Researcher: The binder covers a largely hydrophobic surface of S-formylglutathione hydrolase from sordariomyceta, where helices and loops flank several strands. It is a minibinder of 64 residues, two helices joined by a loop.

The target sequence is MESYITKGLHELVFDNFKELDGKRVSITGHSMGGHGALTLFLKNPGKYKSVSAFAPISNPSLCQWGRKAFTGYLGDNKAEWAKHDATELVKDWKGTLNCLIDVGTGDNFYQDGQLLPENFAKAAKDRGVDGVNIRYHDAYDHSYFFVSTFAEDHVRHAARALGLL

The starting binder is SKEAAIKAATKIFKRVMKMVDELEKEVDDDDPESQFELQWMMEFFASLLGALLAQLLAEAARRQ

The two are predicted to dock like this:
């Protein structure tokens, strides 16, 4: 049950970390969680100090996974799809976007056009949005090994944005 | 120290990311409603992970 799992996790975090009220928050994710990190960052200007992602699904409107998911849940209404698509959302972003993205060139989802990080970067560049740093890692894939190899860089990215470094 | 805080936060970050990756393996590609629901859960976990990271870095810095 969505509410049971969500409610339990919410209670664990906020009951045990009540001193953190969201004033100094950064967001990160991997794959579908990377999609979530990008969209939440872009939908909430000023709430998060930075965003980072490993192999994010960056343009779900144009990939097989995203079209299947959006069609099934939202129907064929492309305007509704755009509200959940980081590449579309970034077109309205104003200012610098403090964003680190890591992608492995050996990632089958990247090779099959499911991630589309270049589309996100192009949309940002076309609108004059600075701060999108996409790094490509030769031979790395979609696995936890890839995430673990570069995890510290994402922690440092967040720490700098939060003023802890 | 700040380096010790970064290393501690990185260890926890890796463990949470591994748990999230294992949950993603349970996605049913043929069920759009299942995929959207899992996407929502993953977006929630991504936000939770971000909040946890910020808190752990702040706690580690205060303990130094």
């Amino acid at each position: 049950m969505e509410s049971y799992i969500t409610k339990g996790l919410h209670e664990l975090v906020f009951d045990n970390f009540k001193e953190l009220d969201g004033k100094r928050v950064s967001i990160t994710g991997h794959s579908m969680g990377g999609h979530g990190a990008l969209t939440l960052f872009l939908k909430n200007p000023g709430k998060y100090k930075s965003v980072s992602a490993f192999a994010p699904i960056s343009n779900p409107s144009l990939c097989q996974w995203g079209r299947k998911a959006f069609t099934g849940y939202l129907g064929d209404n492309k305007a509704e799809w755009a509200k959940h698509d980081a590449t579309e959302l970034v077109k309205d972003w104003k200012g610098t976007l403090n964003c680190l993205i890591d992608v492995g060139t050996g990632d089958n989802f990247y090779q099959d056009g499911q991630l589309l990080p270049e589309n996100f970067a192009k949309a940002a560049k076309d609108r004059g949005v600075d701060g999108v740093n996409i790094r490509y890692h030769d031979a790395y894939d979609h696995s936890y090994f890839f995430v673990s190899t570069f995890a510290e860089d994402h922690v440092r990215h967040a720490a700098r944005a939060l003023g802890l470094l | 120290s700040k380096e010790a805080a970064i290393k501690a936060a990185t260890k926890i970050f890796k463990r949470v990311m591994k748990m999230v990756d294992e949950l993603e393996k349970e996605v049913d590609d043929d069920d759009p409603e299942s995929q959207f629901e899992l996407q929502w859960m993953m977006e929630f976990f991504a936000s939770l992970l971000g909040a946890l990271l910020a808190q752990l870095l702040a706690e580690a810095a205060r303990r130094q």

Modeller: Every structure and binding change here comes from computation, with no laboratory measurement. Each round is compared with the baseline, the best design so far.

Researcher: What does Phe13→Gln + Met17→Leu + Ala46→Ser + Leu48→Glu do, across both helices?

Modeller: It gives a poorer predicted binder, with no reliable placement on the target. Binder Phe13 had rested against target Thr28, Phe54, Ala151 and Val155, and binder Leu48 against target Val13. Polar groups probably suit these greasy spots badly, but no single replacement can be blamed.

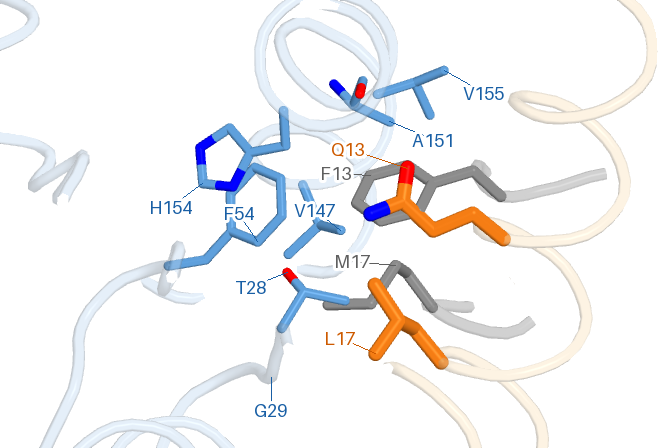
Phe13→Gln and Met17→Leu near target Thr28, Phe54 and Val155, with old side chains gray, new ones orange and target residues blue. In every panel, a dashed line is a polar contact in that particular model; some don't hold up in repeat predictions, and the text doesn't count them.

Researcher: And Arg15→Met + Leu38→Val + Phe44→Tyr + Ala54→Gly?

Modeller: Predicted binding is about the same. In the second helix, Val38 keeps the contact with target Met32, while the ring at 44 moves from target Leu9 to Thr6. Binder positions 15 and 54 only graze the target, before and after.

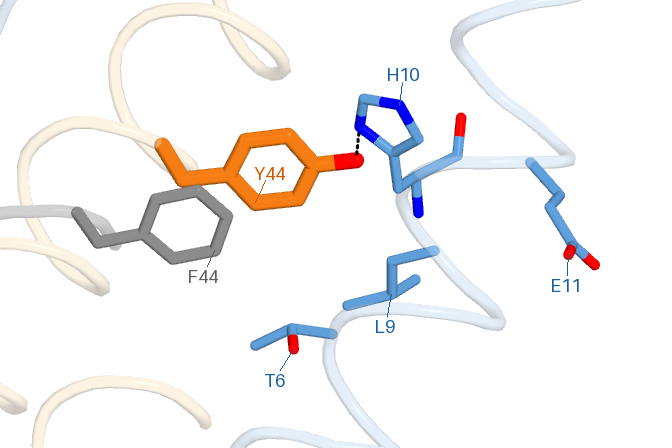
Phe44→Tyr beside target Thr6, Leu9 and His10.

Researcher: What about Gln55→Asn + Glu59→Arg, late in the second helix?

Modeller: The design is predicted to bind about as well. Asn55 still meets target Leu20. Arg59 reaches target Asp15 and Glu19, where glutamate had no steady partner, but the apparent charge match brings no net gain.

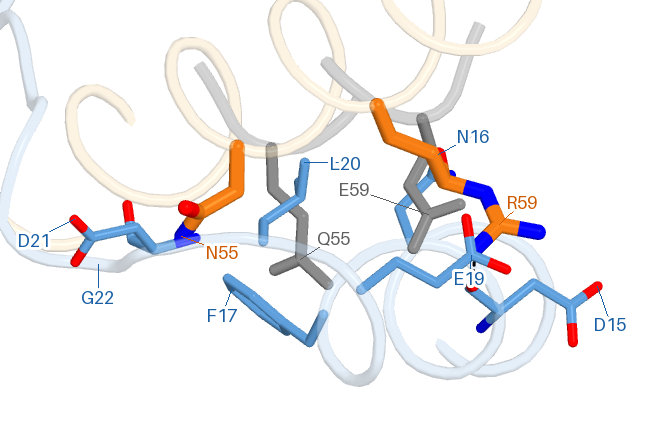
Gln55→Asn and Glu59→Arg near target Asp15, Glu19 and Leu20.

Researcher: Next, Phe36→Trp + Arg62→Lys, at opposite ends of that helix?

Modeller: Predicted binding holds level. The larger ring at 36 keeps target Tyr73 and adds Leu74 and His84, without a clear benefit. Neither side chain at 62 has a lasting contact.

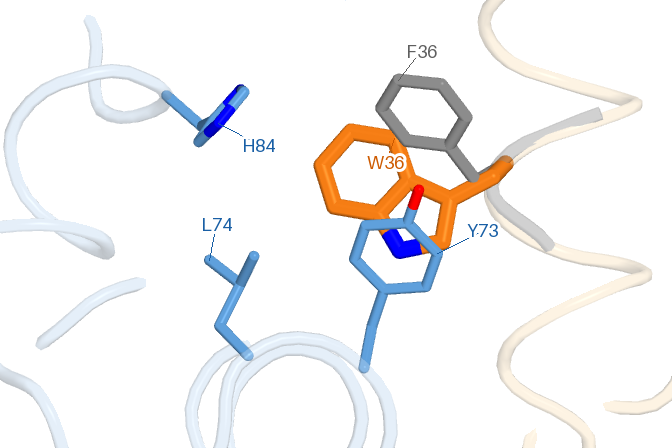
Phe36→Trp by target Tyr73, Leu74 and His84, with the old binder overlaid on the new pose.

Researcher: How does Glu33→Tyr + Gln35→Met fare, just after the loop?

Modeller: It is neither a better nor a poorer predicted binder. Tyr33 gains a contact with target Tyr73. Met35 gives up glutamine's hydrogen bond to target Trp65 and lies against Trp65 and Phe70, perhaps an even trade.

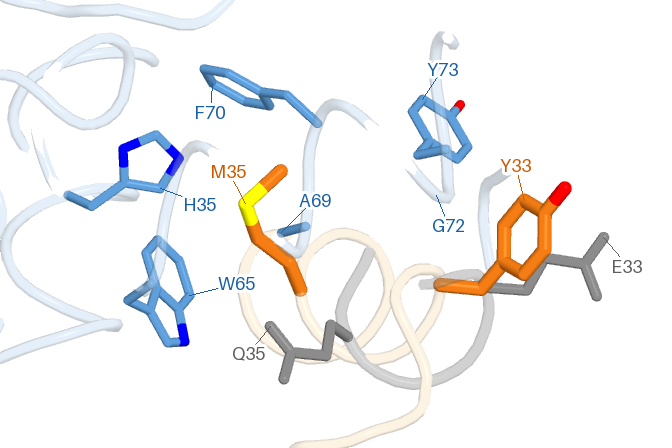
Gln35→Met and Glu33→Tyr near target Trp65, Phe70 and Tyr73, with the old binder overlaid on the new pose.

Researcher: And Ser47→Glu + Ala54→Ser, in the second helix?

Modeller: This is a better predicted binder and becomes the baseline. Ser47 only brushed the target, whereas the longer, negative glutamate forms a salt bridge with target Lys47. Position 54 stays in light contact around target Val25 and Ser26. The bridge is a plausible cause, though the pair is not separated.

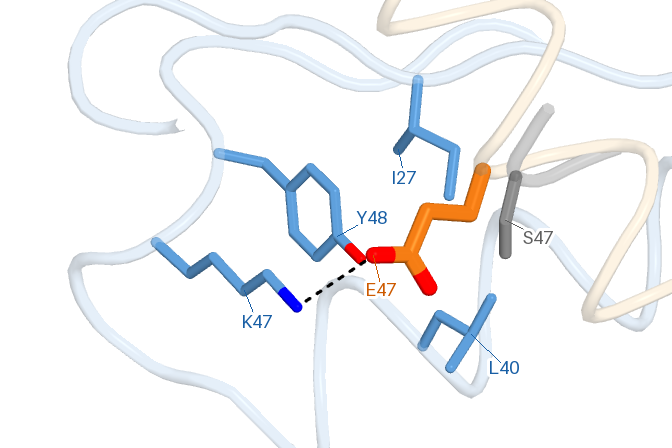
Ser47→Glu among target Ile27, Leu40, Lys47 and Tyr48.

Researcher: What follows from Leu38→Val + Trp40→Asn + Glu43→Met + Leu53→Tyr, along the same helix?

Modeller: The design is predicted to bind worse. Binder Leu53 lay against target Val155 and Ala158, and tyrosine keeps only Ala158, so it may be too bulky or polar there. Val38 retains target Met32, Met43 adds target Gly36 to Leu40, and position 40 has no steady partner either way. The cause remains uncertain.

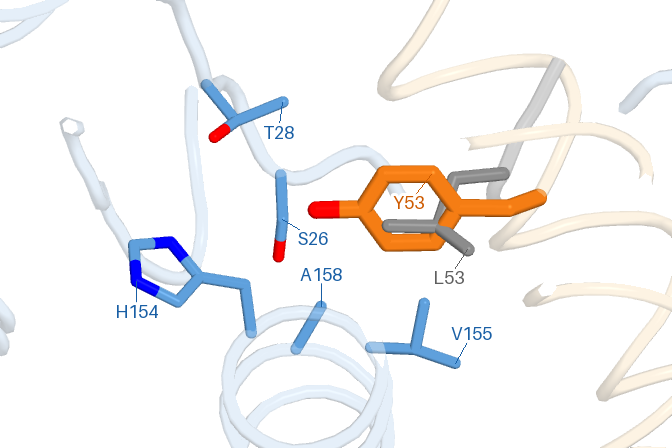
Leu53→Tyr near target Val155 and Ala158.

Researcher: What about Glu26→Asp in the loop, as part of Glu26→Asp + Glu37→Gln + Leu52→Phe + Leu57→Phe?

Modeller: Predicted binding barely moves. The first three positions make no stable contact before or after. Phe57 keeps target Ala159 and Leu164 and exchanges Ala158 for Val155, suggesting that this hydrophobic patch accepts either side chain.

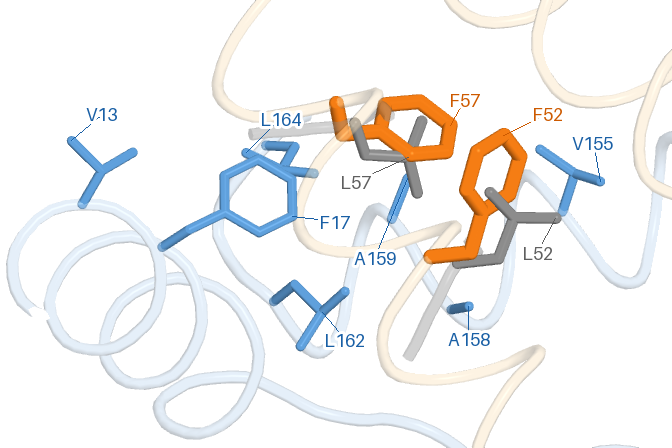
Leu57→Phe and Leu52→Phe with target Val13, Val155, Ala159 and Leu164.

Researcher: And Asp21→Met alone, late in the first helix?

Modeller: It is predicted to bind better, and is carried forward. Aspartate hydrogen-bonded to target His30. Methionine lies against His30 and also reaches target Tyr144 and Val147, while binder Glu24 takes up a hydrogen bond to His30. A flexible nonpolar chain seems to suit these rings and the valine better than a short charged one.

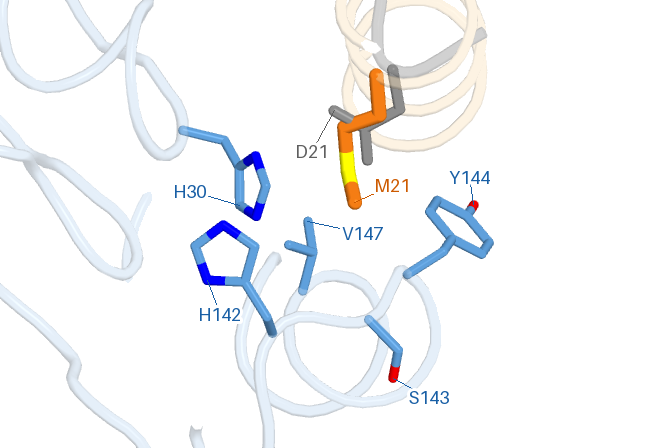
Asp21→Met beside target His30, Tyr144 and Val147.

Researcher: How about Glu47→Gln + Ala51→Met, a helical turn apart?

Modeller: There is no clear change in predicted binding, though the binder shifts. Gln47 touches target Phe17 and Leu40, and Met51 settles on target Leu20, which alanine only skimmed. Glu47 has no steady contact in this baseline's model, which casts doubt on the importance of its salt bridge.

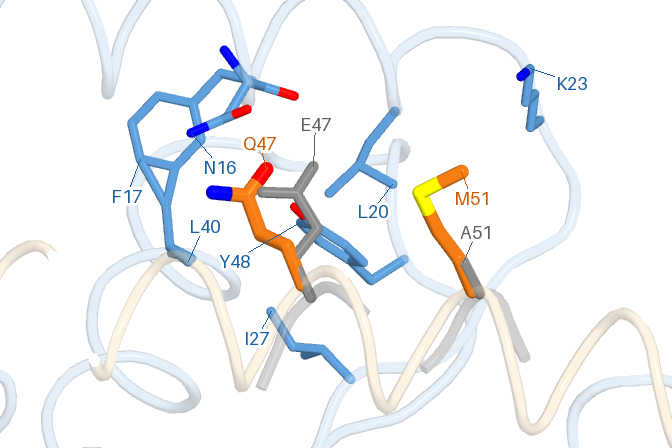
Glu47→Gln and Ala51→Met near target Phe17, Leu20 and Leu40, with the old binder overlaid on the new pose.

Researcher: What of Glu3→Gln + Lys14→His + Met21→Tyr + Leu48→Asn, mostly in the first helix?

Modeller: The result is a poorer predicted binder. Gln3 reduces a salt bridge with target Arg156 to a hydrogen bond. His14 adds a hydrogen bond to target Tyr144 but loses Ala151, and Tyr21 trades target Val147 for Ser143. Asn48 nearly lets go of target Val13. Lost hydrophobic packing may be the common thread.

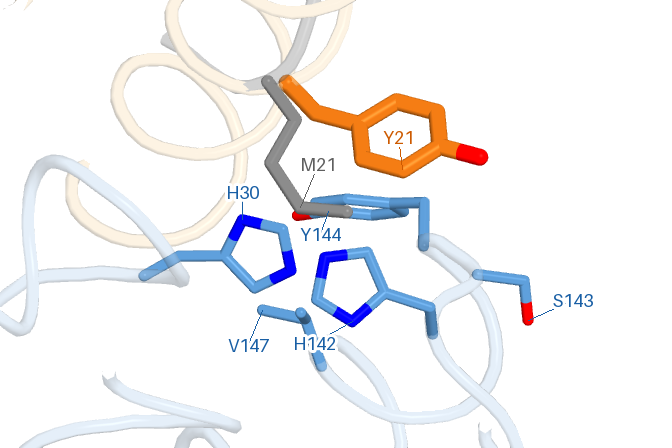
Met21→Tyr beside target His30, Ser143, Tyr144 and Val147.

Researcher: And Gln35→Ile + Gln39→Phe + Trp40→Met + Gln55→Phe, all in the second helix?

Modeller: That makes a better predicted binder and a new baseline, with a shifted pose. Gln39 had no steady partner, but phenylalanine nestles among target Met32, His35, Ile57 and Ala69. Ile35 moves from target Tyr73 to Trp65, Lys68 and Ala69. Phe55 adds target Leu20 to Phe17, while position 40 loses target Thr6. Covering more nonpolar surface probably helps, but the credit belongs to the group.

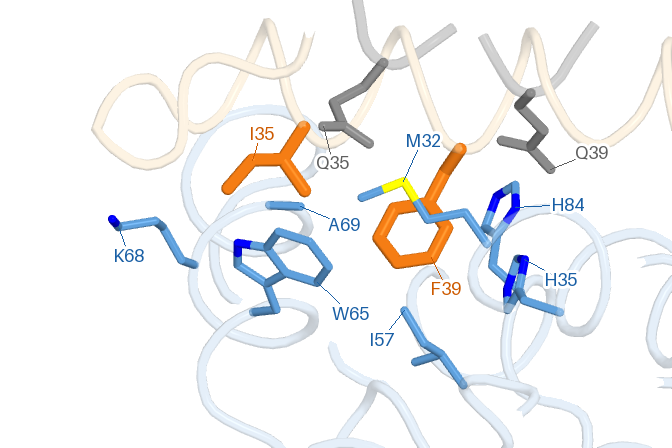
Gln39→Phe and Gln35→Ile among target Met32, His35, Ile57, Trp65 and Ala69.

Researcher: What happens with Asp29→Pro + Phe36→Trp, in the loop and just beyond it?

Modeller: This design is predicted to bind better, so both replacements stay. Pro29 loses aspartate's hydrogen bond to target Trp65, but still rests on that ring and keeps the backbone bond to target Lys68. It may stiffen the loop. Trp36 adds target His84 to Phe70, Tyr73 and Leu74. Since that replacement gave no gain when paired with Arg62→Lys, either proline or the changed surroundings may matter.

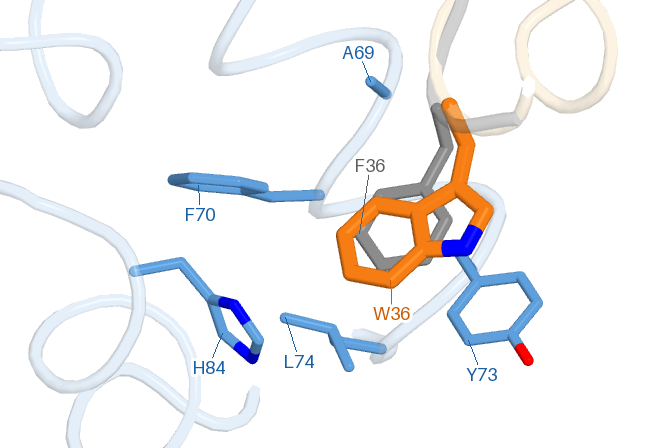
Phe36→Trp against target Phe70, Tyr73, Leu74 and His84.

Researcher: And Phe13→Tyr + Phe39→His, one in each helix?

Modeller: The pair is predicted to bind worse. Tyr13 keeps its neighbours and adds a hydrogen bond to target Thr28. His39 bonds to target His35 and touches Trp65, but leaves Met32, Ile57, Gly66 and Ala69. The new hydrogen bonds apparently fail to repay the lost packing or the cost of burying polar groups.

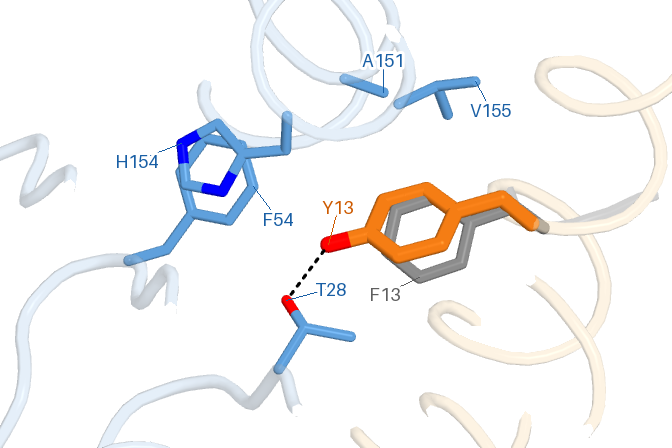
Phe13→Tyr among target Thr28, Phe54, Ala151 and Val155.

Researcher: What does Met42→Asn do, midway along the second helix?

Modeller: It produces a far poorer predicted binder. Asparagine still touches target Met32 and adds Gly33, so its contacts alone don't explain the size of the drop. A short polar amide probably sits badly where methionine met methionine. Nearby, binder Phe39 also loses target Ile57.

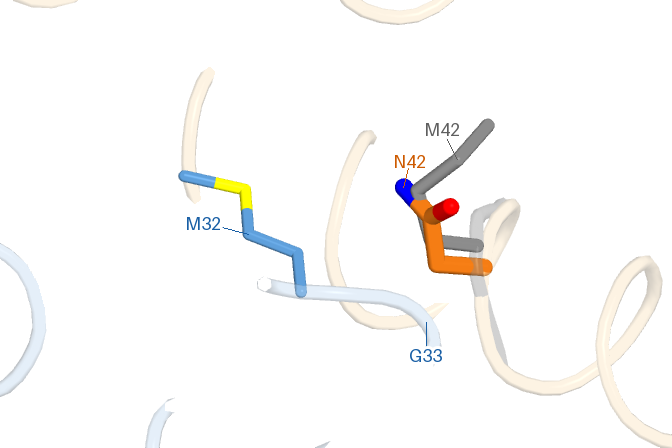
Met42→Asn beside target Met32 and Gly33.

Researcher: And Met17→Leu on its own, in the first helix?

Modeller: Predicted binding is essentially unchanged. Leucine keeps target Phe54 and exchanges Gly29 and His30 for Val147. Either nonpolar side chain seems to serve, which makes this replacement a less likely cause of the first round's loss.

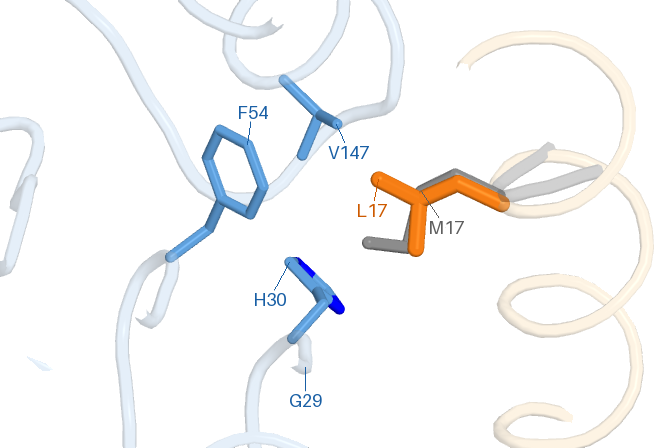
Met17→Leu near target Gly29, His30, Phe54 and Val147.

Researcher: What about Glu3→Pro + Phe44→Glu + Ala46→Ser + Phe55→Gln?

Modeller: It is predicted to bind about as well as the baseline. Pro3 loses the salt bridge to target Arg156, but also a repulsion from Glu152. Glu44 leaves target Thr6 and Leu9, which binder Phe45 picks up. Ser46 adds a hydrogen bond to the backbone of target Ala37, and Gln55 keeps target Phe17 and Leu20. Gains and losses may cancel.

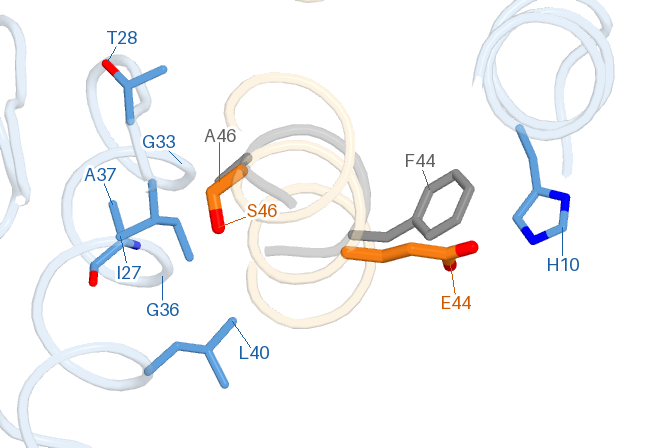
Ala46→Ser and Phe44→Glu near target His10, Ile27, Gly33 and Ala37.

Researcher: Which design comes out best overall?

Modeller: The baseline reached with Asp29→Pro + Phe36→Trp. It also carries Ser47→Glu + Ala54→Ser, Asp21→Met, and Gln35→Ile + Gln39→Phe + Trp40→Met + Gln55→Phe. It is a far better predicted binder than the start, with a confidently modelled interface.

Its sequence is SKEAAIKAATKIFKRVMKMVMELEKEVDPDDPESIWELFMMMEFFAELLGALLSFLLAEAARRQ

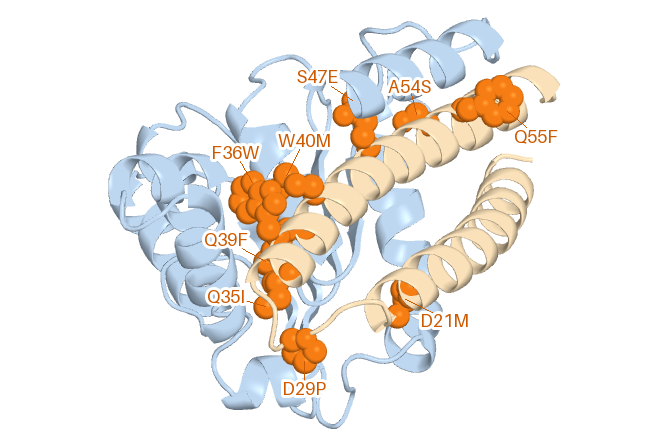
The final complex, with the target pale blue, the binder pale orange and side chains that differ from the start as orange spheres.

Researcher: So what does this target want from a binder?

Modeller: The predictions favor nonpolar side chains along both helices. The clearest evidence comes from single replacements: methionine over asparagine at binder position 42, against target Met32, and methionine over aspartate at 21, against target His30, Tyr144 and Val147. Position 17 takes methionine or leucine.

Grouped replacements point, less firmly, to phenylalanine at binder position 13 by target Phe54 and Val155, phenylalanine at 39 by target Met32 and Ile57, and leucines at 48 and 53 by target Val13 and Val155. Binder Pro29, Ile35 and Trp36 cover the region from target Trp65 to His84. Glutamate at binder position 47 can pair with target Lys47, though that charge appears dispensable, and positions 3, 44 and 55 look tolerant.

The main thing to avoid is a polar group at binder position 42, and probably at 13, 39 and 48, even when it offers a new hydrogen bond. Tyrosine at 21 or 53 appears only in poorer predicted binders, so extra bulk there deserves caution.